Mutating an antibody Fv against an MPN domain-containing protein

The target was the MPN domain-containing protein from Paremcibacter congregatus.

Target sequence: MMQLILSDKLMTQICHHVAADYPREACGLLIGLRDGGDEGQVTGVVPSPNMAADPHVSFEIDPALILKYHKQLRDKDDIILGHYHSHPEGLARPSDRDRQQNYDPAMVWVIVQVSKGHIGGVKAFLAPETQADFDVVPIVLF

Starting Fv, numbered sequentially along each chain: VH: EVQLQQSGAELVKPGASVKLSCTASGFTFKKSFIHWVKQRPEQGLEWIGRINPKRGYTRYDPKFQGKATITADTSSNSAYLQVSSLTSEDTAVYYCARNRSSYIKLNYWGQGTSVTVSS VL: DIQMTQTTSSLSASLGDRVTISCRASQDIIIYLNWYQQKPDGTVKLLIYYTEIPASGVPSRFSGSGSGTDYSLTISNLEQEDVATYFCQQARGNTFTFGGGTKLEIK

Co-folded model of the target and the binder:
């Protein structure tokens, strides 16, 4: 993937959710379009409750929400493009735990660093189709 | 409608290699992952691996790493499976199947190609 | 690796019956379980994806349910064309694995 296109409005929605959930990890779905794996365009953001047993150090998107959007997007051009989550007092990069939970190799990861309730870095990643490390995907705001 | 047409049955000798083909109808080939699945006689289905035809990237089940090679040719809308060092365990029907986008489901399947490794 | 178990290898039922085919995963696959139908002639079709979502053109008598490690496919009002082998498949990991299959026959 060459880049992830994301509007200022949708970025604000992600960051607002992340700040509100601090010091817990926030998470949610990214709805969008993907052009043959070369470009991703986010068209919607769906905040999720964090269903993880310990939401301060891990995330789990509500499976009911995942199923709901798969049903709603059936036969549409928009797909579940990926997901976002936050790292409270952590780095905007995949953790060891994140790497263990890569279950869809085409899914885009947006990771938001948050510290003391303030947004740090925001970075996007795509898991390689092998079991190697994630590739950085540039975010293009508009 | 999307169709996956597979090459004909093969009778091959132990120790040889075989290359099977799977040709897609339509322009969606570049937007699909092409998968290969093995079914031995009276046995279940085994996923071999997949290819992203646009990027050429592959992934294999560890059991088939080094045994199977998946390639694609976007100009002919075709994917290929090569199985090397054939033994009686390779006698099977081989299916190609596709999924679209990031959804991990096999929407469309080819008719299968029977490979018999003769003794 | 995530292993998929279909403990019932064959099942016999009458026309009009309701049958349920079970599938168990060796670890939590959340909702990422698919069902396939293989007709006697070898034709394979996707029936249900992500536990309960029917594929295009699948009759409403086919339904899926489950979560975590335990999943099932239900066929209501069984018809002659439903004679087939049914496979579950996990799609959570970086590799796919299939259950051993359940062969459905009409008595």
């Amino acid at each position: 993937m060459m880049q992830l296109i994301l509007s200022d409005k949708l970025m604000t929605q992600i960051c607002h959710h992340v700040a509100a959930d601090y010091p817990r990890e926030a998470c949610g779905l990214l709805i969008g379009l993907r052009d043959g794996g070369d470009e991703g365009q986010v068209t919607g953001v769906v905040p999720s409750p964090n269903m993880a047993a310990d939401p301060h150090v891990s995330f789990e998107i509500d499976p009911a929400l995942i199923l709901k959007y798969h049903k709603q997007l059936r036969d549409k051009d928009d797909i579940i493009l990926g997901h976002y989550h936050s790292h409270p007092e952590g780095l905007a990069r995949p953790s060891d735990r994140d790497r263990q939970q890569n279950y869809d190799p085409a899914m885009v990861w947006v990771i938001v660093q948050v510290s003391k309730g303030h947004i740090g870095g925001v970075k996007a990643f795509l898991a390689p189709e092998t079991q190697a490390d994630f590739d950085v995907v540039p975010i293009v705001l508009f | 409608e999307v169709q996956l047409q597979q090459s004909g049955a093969e009778l091959v000798k132990p120790g040889a290699s075989v290359k099977l083909s799977c040709t897609a109808s339509g322009f969606t080939f570049k937007k699909s992952f092409i998968h290969w699945v093995k079914q031995r006689p009276e046995q279940g289905l085994e996923w071999i691996g997949r290819i992203n035809p646009k990027r050429g990237y592959t992934r294999y089940d560890p059991k088939f790493q080094g045994k199977a090679t998946i390639t694609a040719d976007t100009s002919s809308n075709s994917a290929y499976l090569q199985v090397s060092s054939l033994t009686s365990e390779d006698t099977a029907v081989y299916y190609c199947a596709r999924n679209r986008s990031s959804y991990i489901k096999l929407n469309y399947w080819g008719q299968g190609t029977s490979v018999t490794v003769s003794s | 690796d995530i292993q998929m178990t279909q403990t019932t290898s064959s099942l016999s039922a009458s026309l009009g019956d309701r049958v349920t085919i079970s599938c168990r995963a060796s670890q939590d696959i959340i909702i990422y379980l698919n069902w396939y139908q293989q007709k006697p002639d070898g034709t394979v079709k996707l029936l249900i994806y992500y536990t309960e979502i029917p594929a295009s053109g699948v009759p409403s008598r086919f339904s899926g349910s489950g979560s975590g490690t335990d999943y099932s496919l239900t066929i209501s009002n069984l018809e002659q064309e439903d004679v087939a082998t049914y496979f579950c498949q996990q799609a959570r990991g970086n590799t796919f694995t299939f259950g051993g299959g359940t062969k459905l026959e009409i008595k």

All structures and binding changes here were computed predictions, not measurements.

Step 1 examined heavy N52R/light Y32W, with the starting design as the reference. Heavy Asn52 had hydrogen-bonded to target Glu129, and light Tyr32 had grazed target Ile66, His70 and Tyr103. Predicted binding was diminished, and the pair was dropped. The variant could not be placed reliably, so crowding by the larger side chains was only a guess.

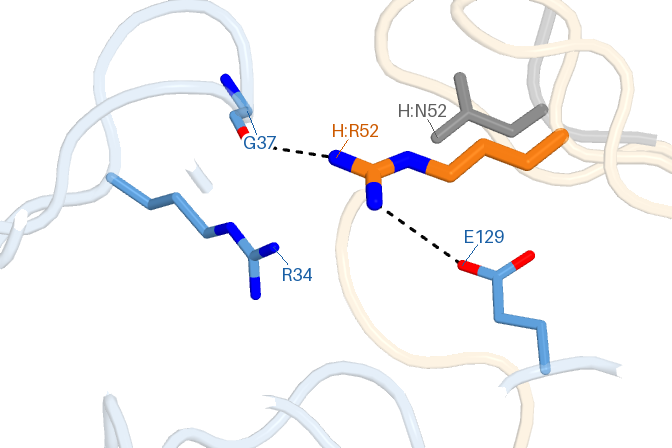
Heavy N52R with target Arg34, Gly37 and Glu129, showing the old side chain in gray, the new one in orange and target residues in blue. The close-ups each come from a single predicted structure, whose polar contacts are dashed; the description keeps to bonds found in a majority of the models.

Step 2 made heavy T58H/light Y50Q. Heavy Thr58 had brushed target Glu129 and Thr130, while light Tyr50, in CDR-L2, had rested against target His70. With these introduced, predicted affinity fell sharply, and the reference stayed. No dependable pose emerged, though glutamine may have been a poor substitute for an aromatic ring beside histidine.

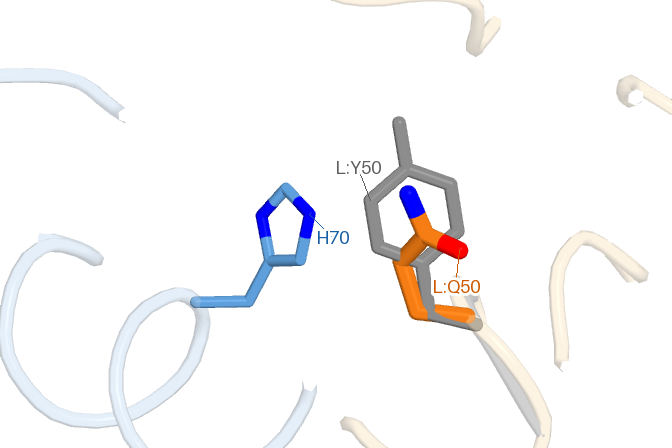
Light Y50Q with target His70.

Step 3 tried light Y50R/P54R. In CDR-L2, Tyr50 had lain against target His70, and the Pro54 backbone had hydrogen-bonded to target Arg74. Carrying both, the modelled complex appeared less stable than the reference and was set aside. Its geometry was uncertain, but two added positive charges plausibly clashed with target Lys71 and Arg74.

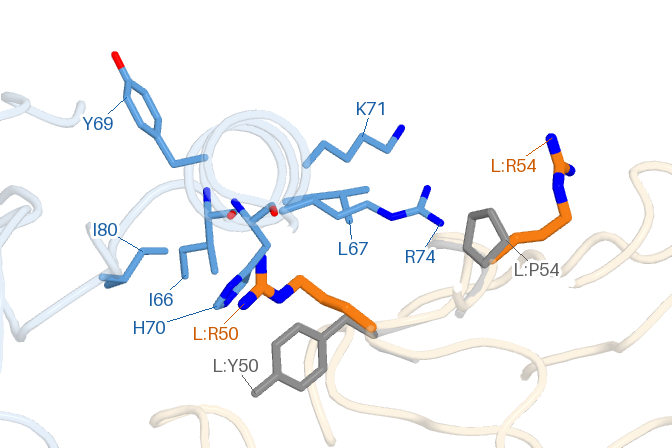
Light Y50R/P54R laid onto the earlier design's pose, with target residues including His70, Lys71 and Arg74.

Step 4 put heavy S102K/I104R into CDR-H3. Heavy Ser102 had skimmed target Ile79, Asp104 and Ala106, and heavy Ile104 had sat against target Asp104. On a quick pass, the pair seemed to help predicted binding greatly, and it became the reference.

The pose shifted. Heavy Lys102 formed a salt bridge with target Asp77 and lay along target Ile79, while heavy Arg104 lightly touched target Asp104 and Met107. Light Tyr32 gained a hydrogen bond to target His70, and light Ile31 reached target Pro63. Heavy Arg59 traded its bond to the target Thr130 backbone for contact with target Gln131. Heavy Lys54 lost its salt bridge to target Asp38, and heavy Tyr57 left target Glu129. Positive charge probably suited the two aspartates facing CDR-H3, though neither mutation was tested alone.

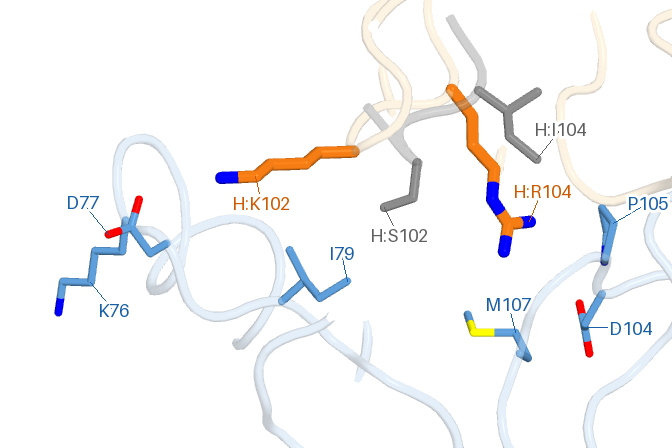
Heavy S102K/I104R, with the old binder laid onto the new pose and target residues including Asp77, Ile79, Asp104 and Met107.

Step 5 scored heavy R59K/light Y32F. Heavy Arg59 had leaned on target Gln131, and light Tyr32 had both packed against and hydrogen-bonded to target His70. The predicted verdict was a large loss, and neither was kept. Heavy Lys59 held no lasting contact, and light Phe32 met target Ile66 instead. Light Asn94 left target Pro105, while heavy Tyr57 regained target Glu129. The missing hydroxyl, the missing guanidinium or both may have mattered.

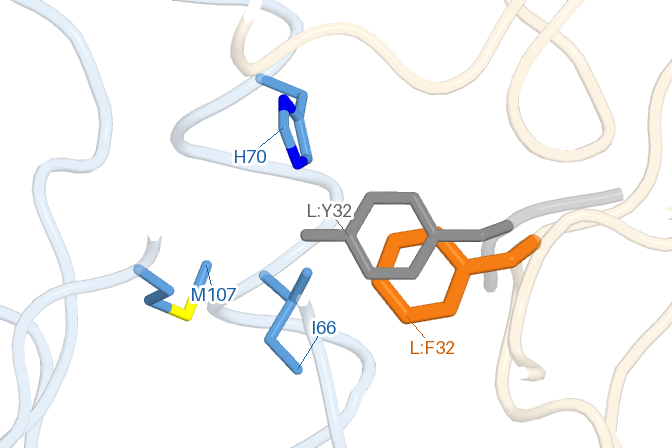
Light Y32F with target Ile66, His70 and Met107.

Step 6 examined heavy Y57D/light Y49R. Heavy Tyr57 had rested on target Thr130, and light Tyr49, a framework residue, had just reached target Arg74. Predicted binding was greatly diminished, so the reference stood. With no trustworthy pose, repulsion was only an inference: aspartate would have sat near target Glu129, and arginine near target Arg74.

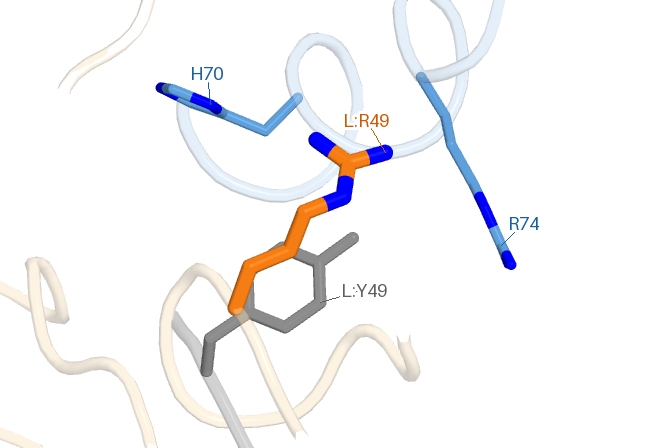
Light Y49R with target His70 and Arg74.

Step 7 made light Y50T/R92Y. Light Tyr50 had contacted target His70, while Arg92, in CDR-L3, had lain against target Tyr103 and paired with target Asp104. With these introduced, computed affinity fell steeply, and both were discarded. Light Thr50 still met target His70, but light Tyr92 only grazed target Asn102 and Tyr103. The contacts gained in step 4 by heavy Arg59, light Ile31 and light Tyr32 disappeared, although the heavy chain picked up target Gly36 and Glu129. Losing the salt bridge likely contributed.

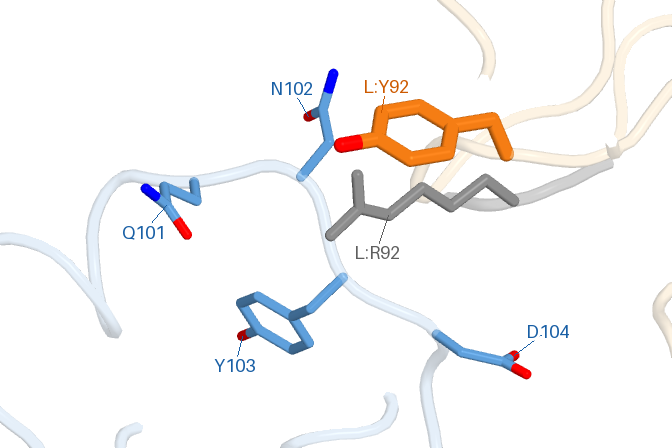
Light R92Y with target Gln101, Asn102, Tyr103 and Asp104.

Step 8 tried heavy N52G/light Y49S. The old residues had made only glancing contact, heavy Asn52 with target Glu129 and light Tyr49 with target Arg74. Carrying the pair, the modelled complex appeared far less stable than the reference, which was retained. Neither new residue engaged the target steadily. Heavy Arg59 lost target Gln131, while heavy Phe33 met target Glu129 and heavy Lys54 bridged to target Asp38. These exchanges did not explain so large a drop.

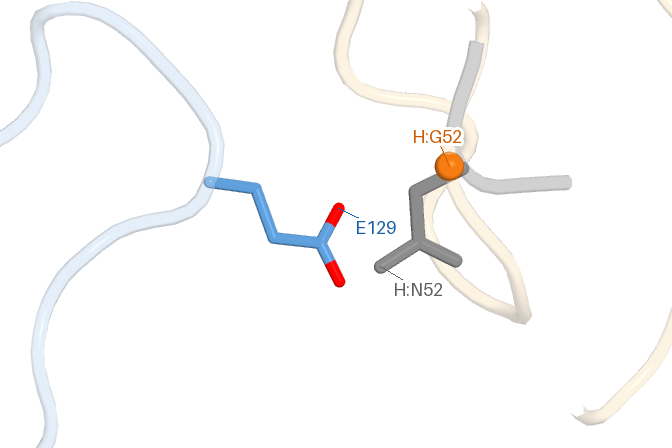
Heavy N52G with target Glu129, the old binder laid onto the new pose.

Step 9 scored heavy R59A/light Y32H. Heavy Arg59 had contacted target Gln131, and light Tyr32 had held target His70 by packing and a hydrogen bond. The computed verdict was a large loss, leaving the reference unchanged. Heavy Ala59 found no stable partner, and light His32 only brushed target Asp104. As in step 5, giving up both sets of contacts was the likely cost.

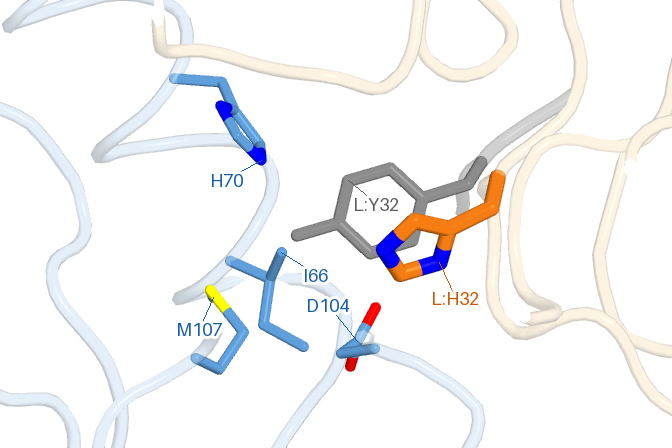
Light Y32H with target Ile66, His70, Asp104 and Met107.

Step 10 examined light Y49W/I53W. Light Tyr49 had skimmed target Arg74, and light Ile53 had nestled against target Leu67 and Lys71. Predicted binding was strongly diminished, and the pair was dropped. The binder's placement was unresolved; two tryptophans may have been too bulky against this helix.

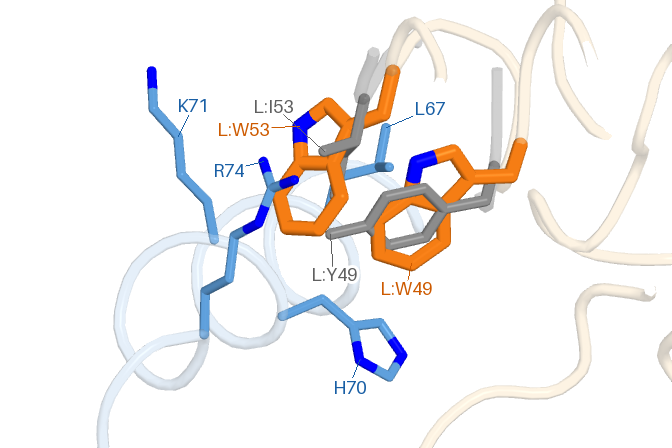
Light Y49W/I53W with target Leu67, His70, Lys71 and Arg74.

Step 11 made light Y49A/I53R, replacing the same tyrosine near target Arg74 and the same isoleucine on target Leu67 and Lys71. With these introduced, predicted affinity fell sharply, and neither was carried forward. No reliable pose was available. Arginine may have brought repulsion to a basic helix, and both this step and step 10 may have disturbed a close nonpolar fit.

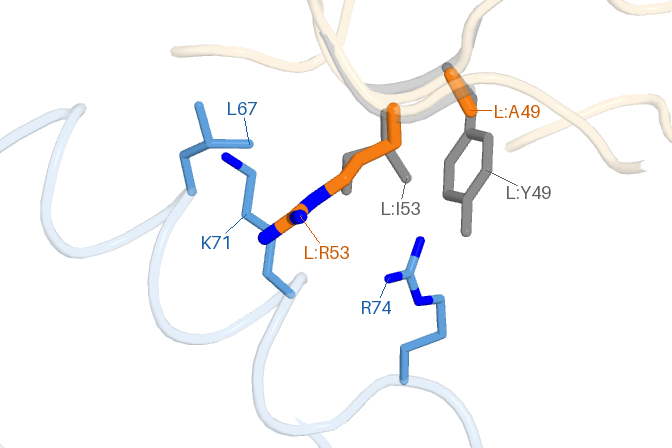
Light Y49A/I53R laid onto the earlier design's pose, with target Leu67, Lys71 and Arg74.

Step 12 tried heavy N52I/light I30T. Heavy Asn52 had grazed target Glu129, and light Ile30, in CDR-L1, had sat on target Pro63. Carrying both, the modelled complex appeared less stable than the reference and was not kept. Each new residue made the same contact as the old one, so the contacts left the loss unexplained. Polar threonine may have suited the proline ring less well.

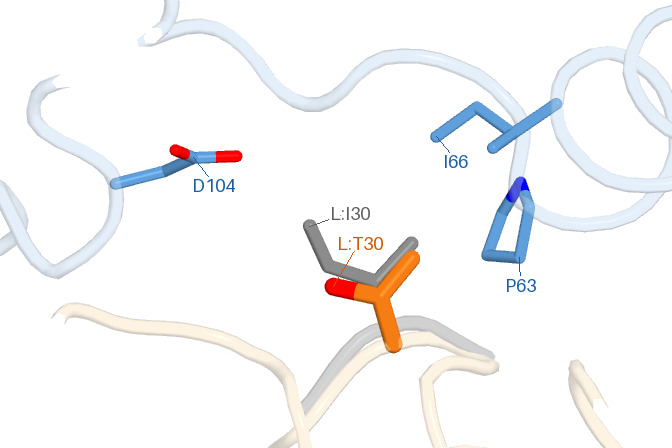
Light I30T with target Pro63, Ile66 and Asp104.

Step 13 introduced heavy F33Y/S101L. Phe33, in CDR-H1, had only brushed target Glu129, and Ser101, in CDR-H3, had no regular target partner. On a quick pass, the pair seemed to help predicted binding, and it became the reference. Heavy Tyr33 packed against target Glu129 and hydrogen-bonded to it, and heavy Tyr57 returned to that glutamate. Heavy Leu101 made no consistent contact. The added hydroxyl was the most visible explanation, but an indirect effect of leucine on the loop could not be excluded.

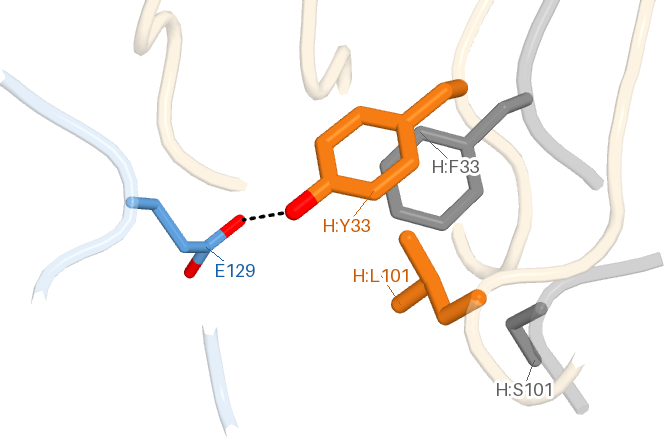
Heavy F33Y/S101L with target Glu129.

Step 14 scored heavy K31N/light T51I. Neither Lys31, in CDR-H1, nor Thr51, in CDR-L2, had touched the target consistently. The predicted verdict was a loss, and the reference stayed. The replacements made no lasting contact either. Heavy Asn52 settled against target Glu129, but light Gln27 lost its hydrogen bond to target Tyr103, light Tyr32 let go of target His70, and heavy Lys102 came near the like charge of target Arg34. The effect was probably indirect.

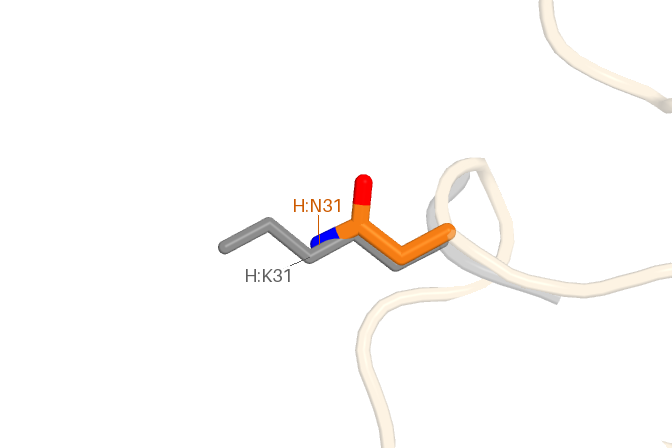
Heavy K31N, with the old binder laid onto the new pose and no target residue close enough to draw.

The best design came from step 13 and carried heavy F33Y/S101L/S102K/I104R. Its predicted binding was far better than that of the starting Fv, with moderate confidence in the modelled interface.

Final sequence: VH: EVQLQQSGAELVKPGASVKLSCTASGFTFKKSYIHWVKQRPEQGLEWIGRINPKRGYTRYDPKFQGKATITADTSSNSAYLQVSSLTSEDTAVYYCARNRLKYRKLNYWGQGTSVTVSS VL: DIQMTQTTSSLSASLGDRVTISCRASQDIIIYLNWYQQKPDGTVKLLIYYTEIPASGVPSRFSGSGSGTDYSLTISNLEQEDVATYFCQQARGNTFTFGGGTKLEIK

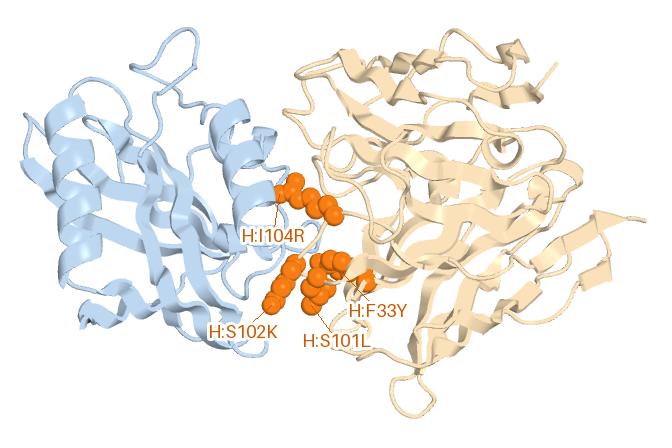
The whole final complex, with the target in pale blue, the binder in pale orange and side chains that differ from the start as orange spheres.

For this target, the predictions favored long, positive side chains at heavy 102 and 104, facing an acidic patch. In the final model, heavy Lys102 lay on target Ile79 and heavy Arg104 formed a salt bridge with target Asp104. They also favored hydrogen-bond donors and aromatic rings around the target loop from Glu129 to Gln131, supplied by heavy Tyr33, Arg50, Asn52, Tyr57 and Arg59.

On the light chain, the predictions favored keeping the fit along the target helix: nonpolar Ile30, Ile31 and Ile53 against target Pro63, Ile66 and Leu67, tyrosines at light 32 and 50 on target His70, and acidic light Glu52 opposite target Lys71. Light Arg92 lay on target Tyr103 nearby. Light Ile31 and Glu52 were never varied, so their roles rested on modelled contacts alone.

The predictions disfavored arginine or tryptophan facing the helix around target Lys71 and Arg74, and aspartate beside target Glu129. Every variant that replaced light Tyr32, Tyr49, Tyr50 or Ile53, or heavy Asn52 or Arg59, also fared worse. Because mutations always came in pairs, these preferences were inferred, but together they pointed to adding positive charge at the acidic patch while preserving the tyrosine and isoleucine contacts on the helix.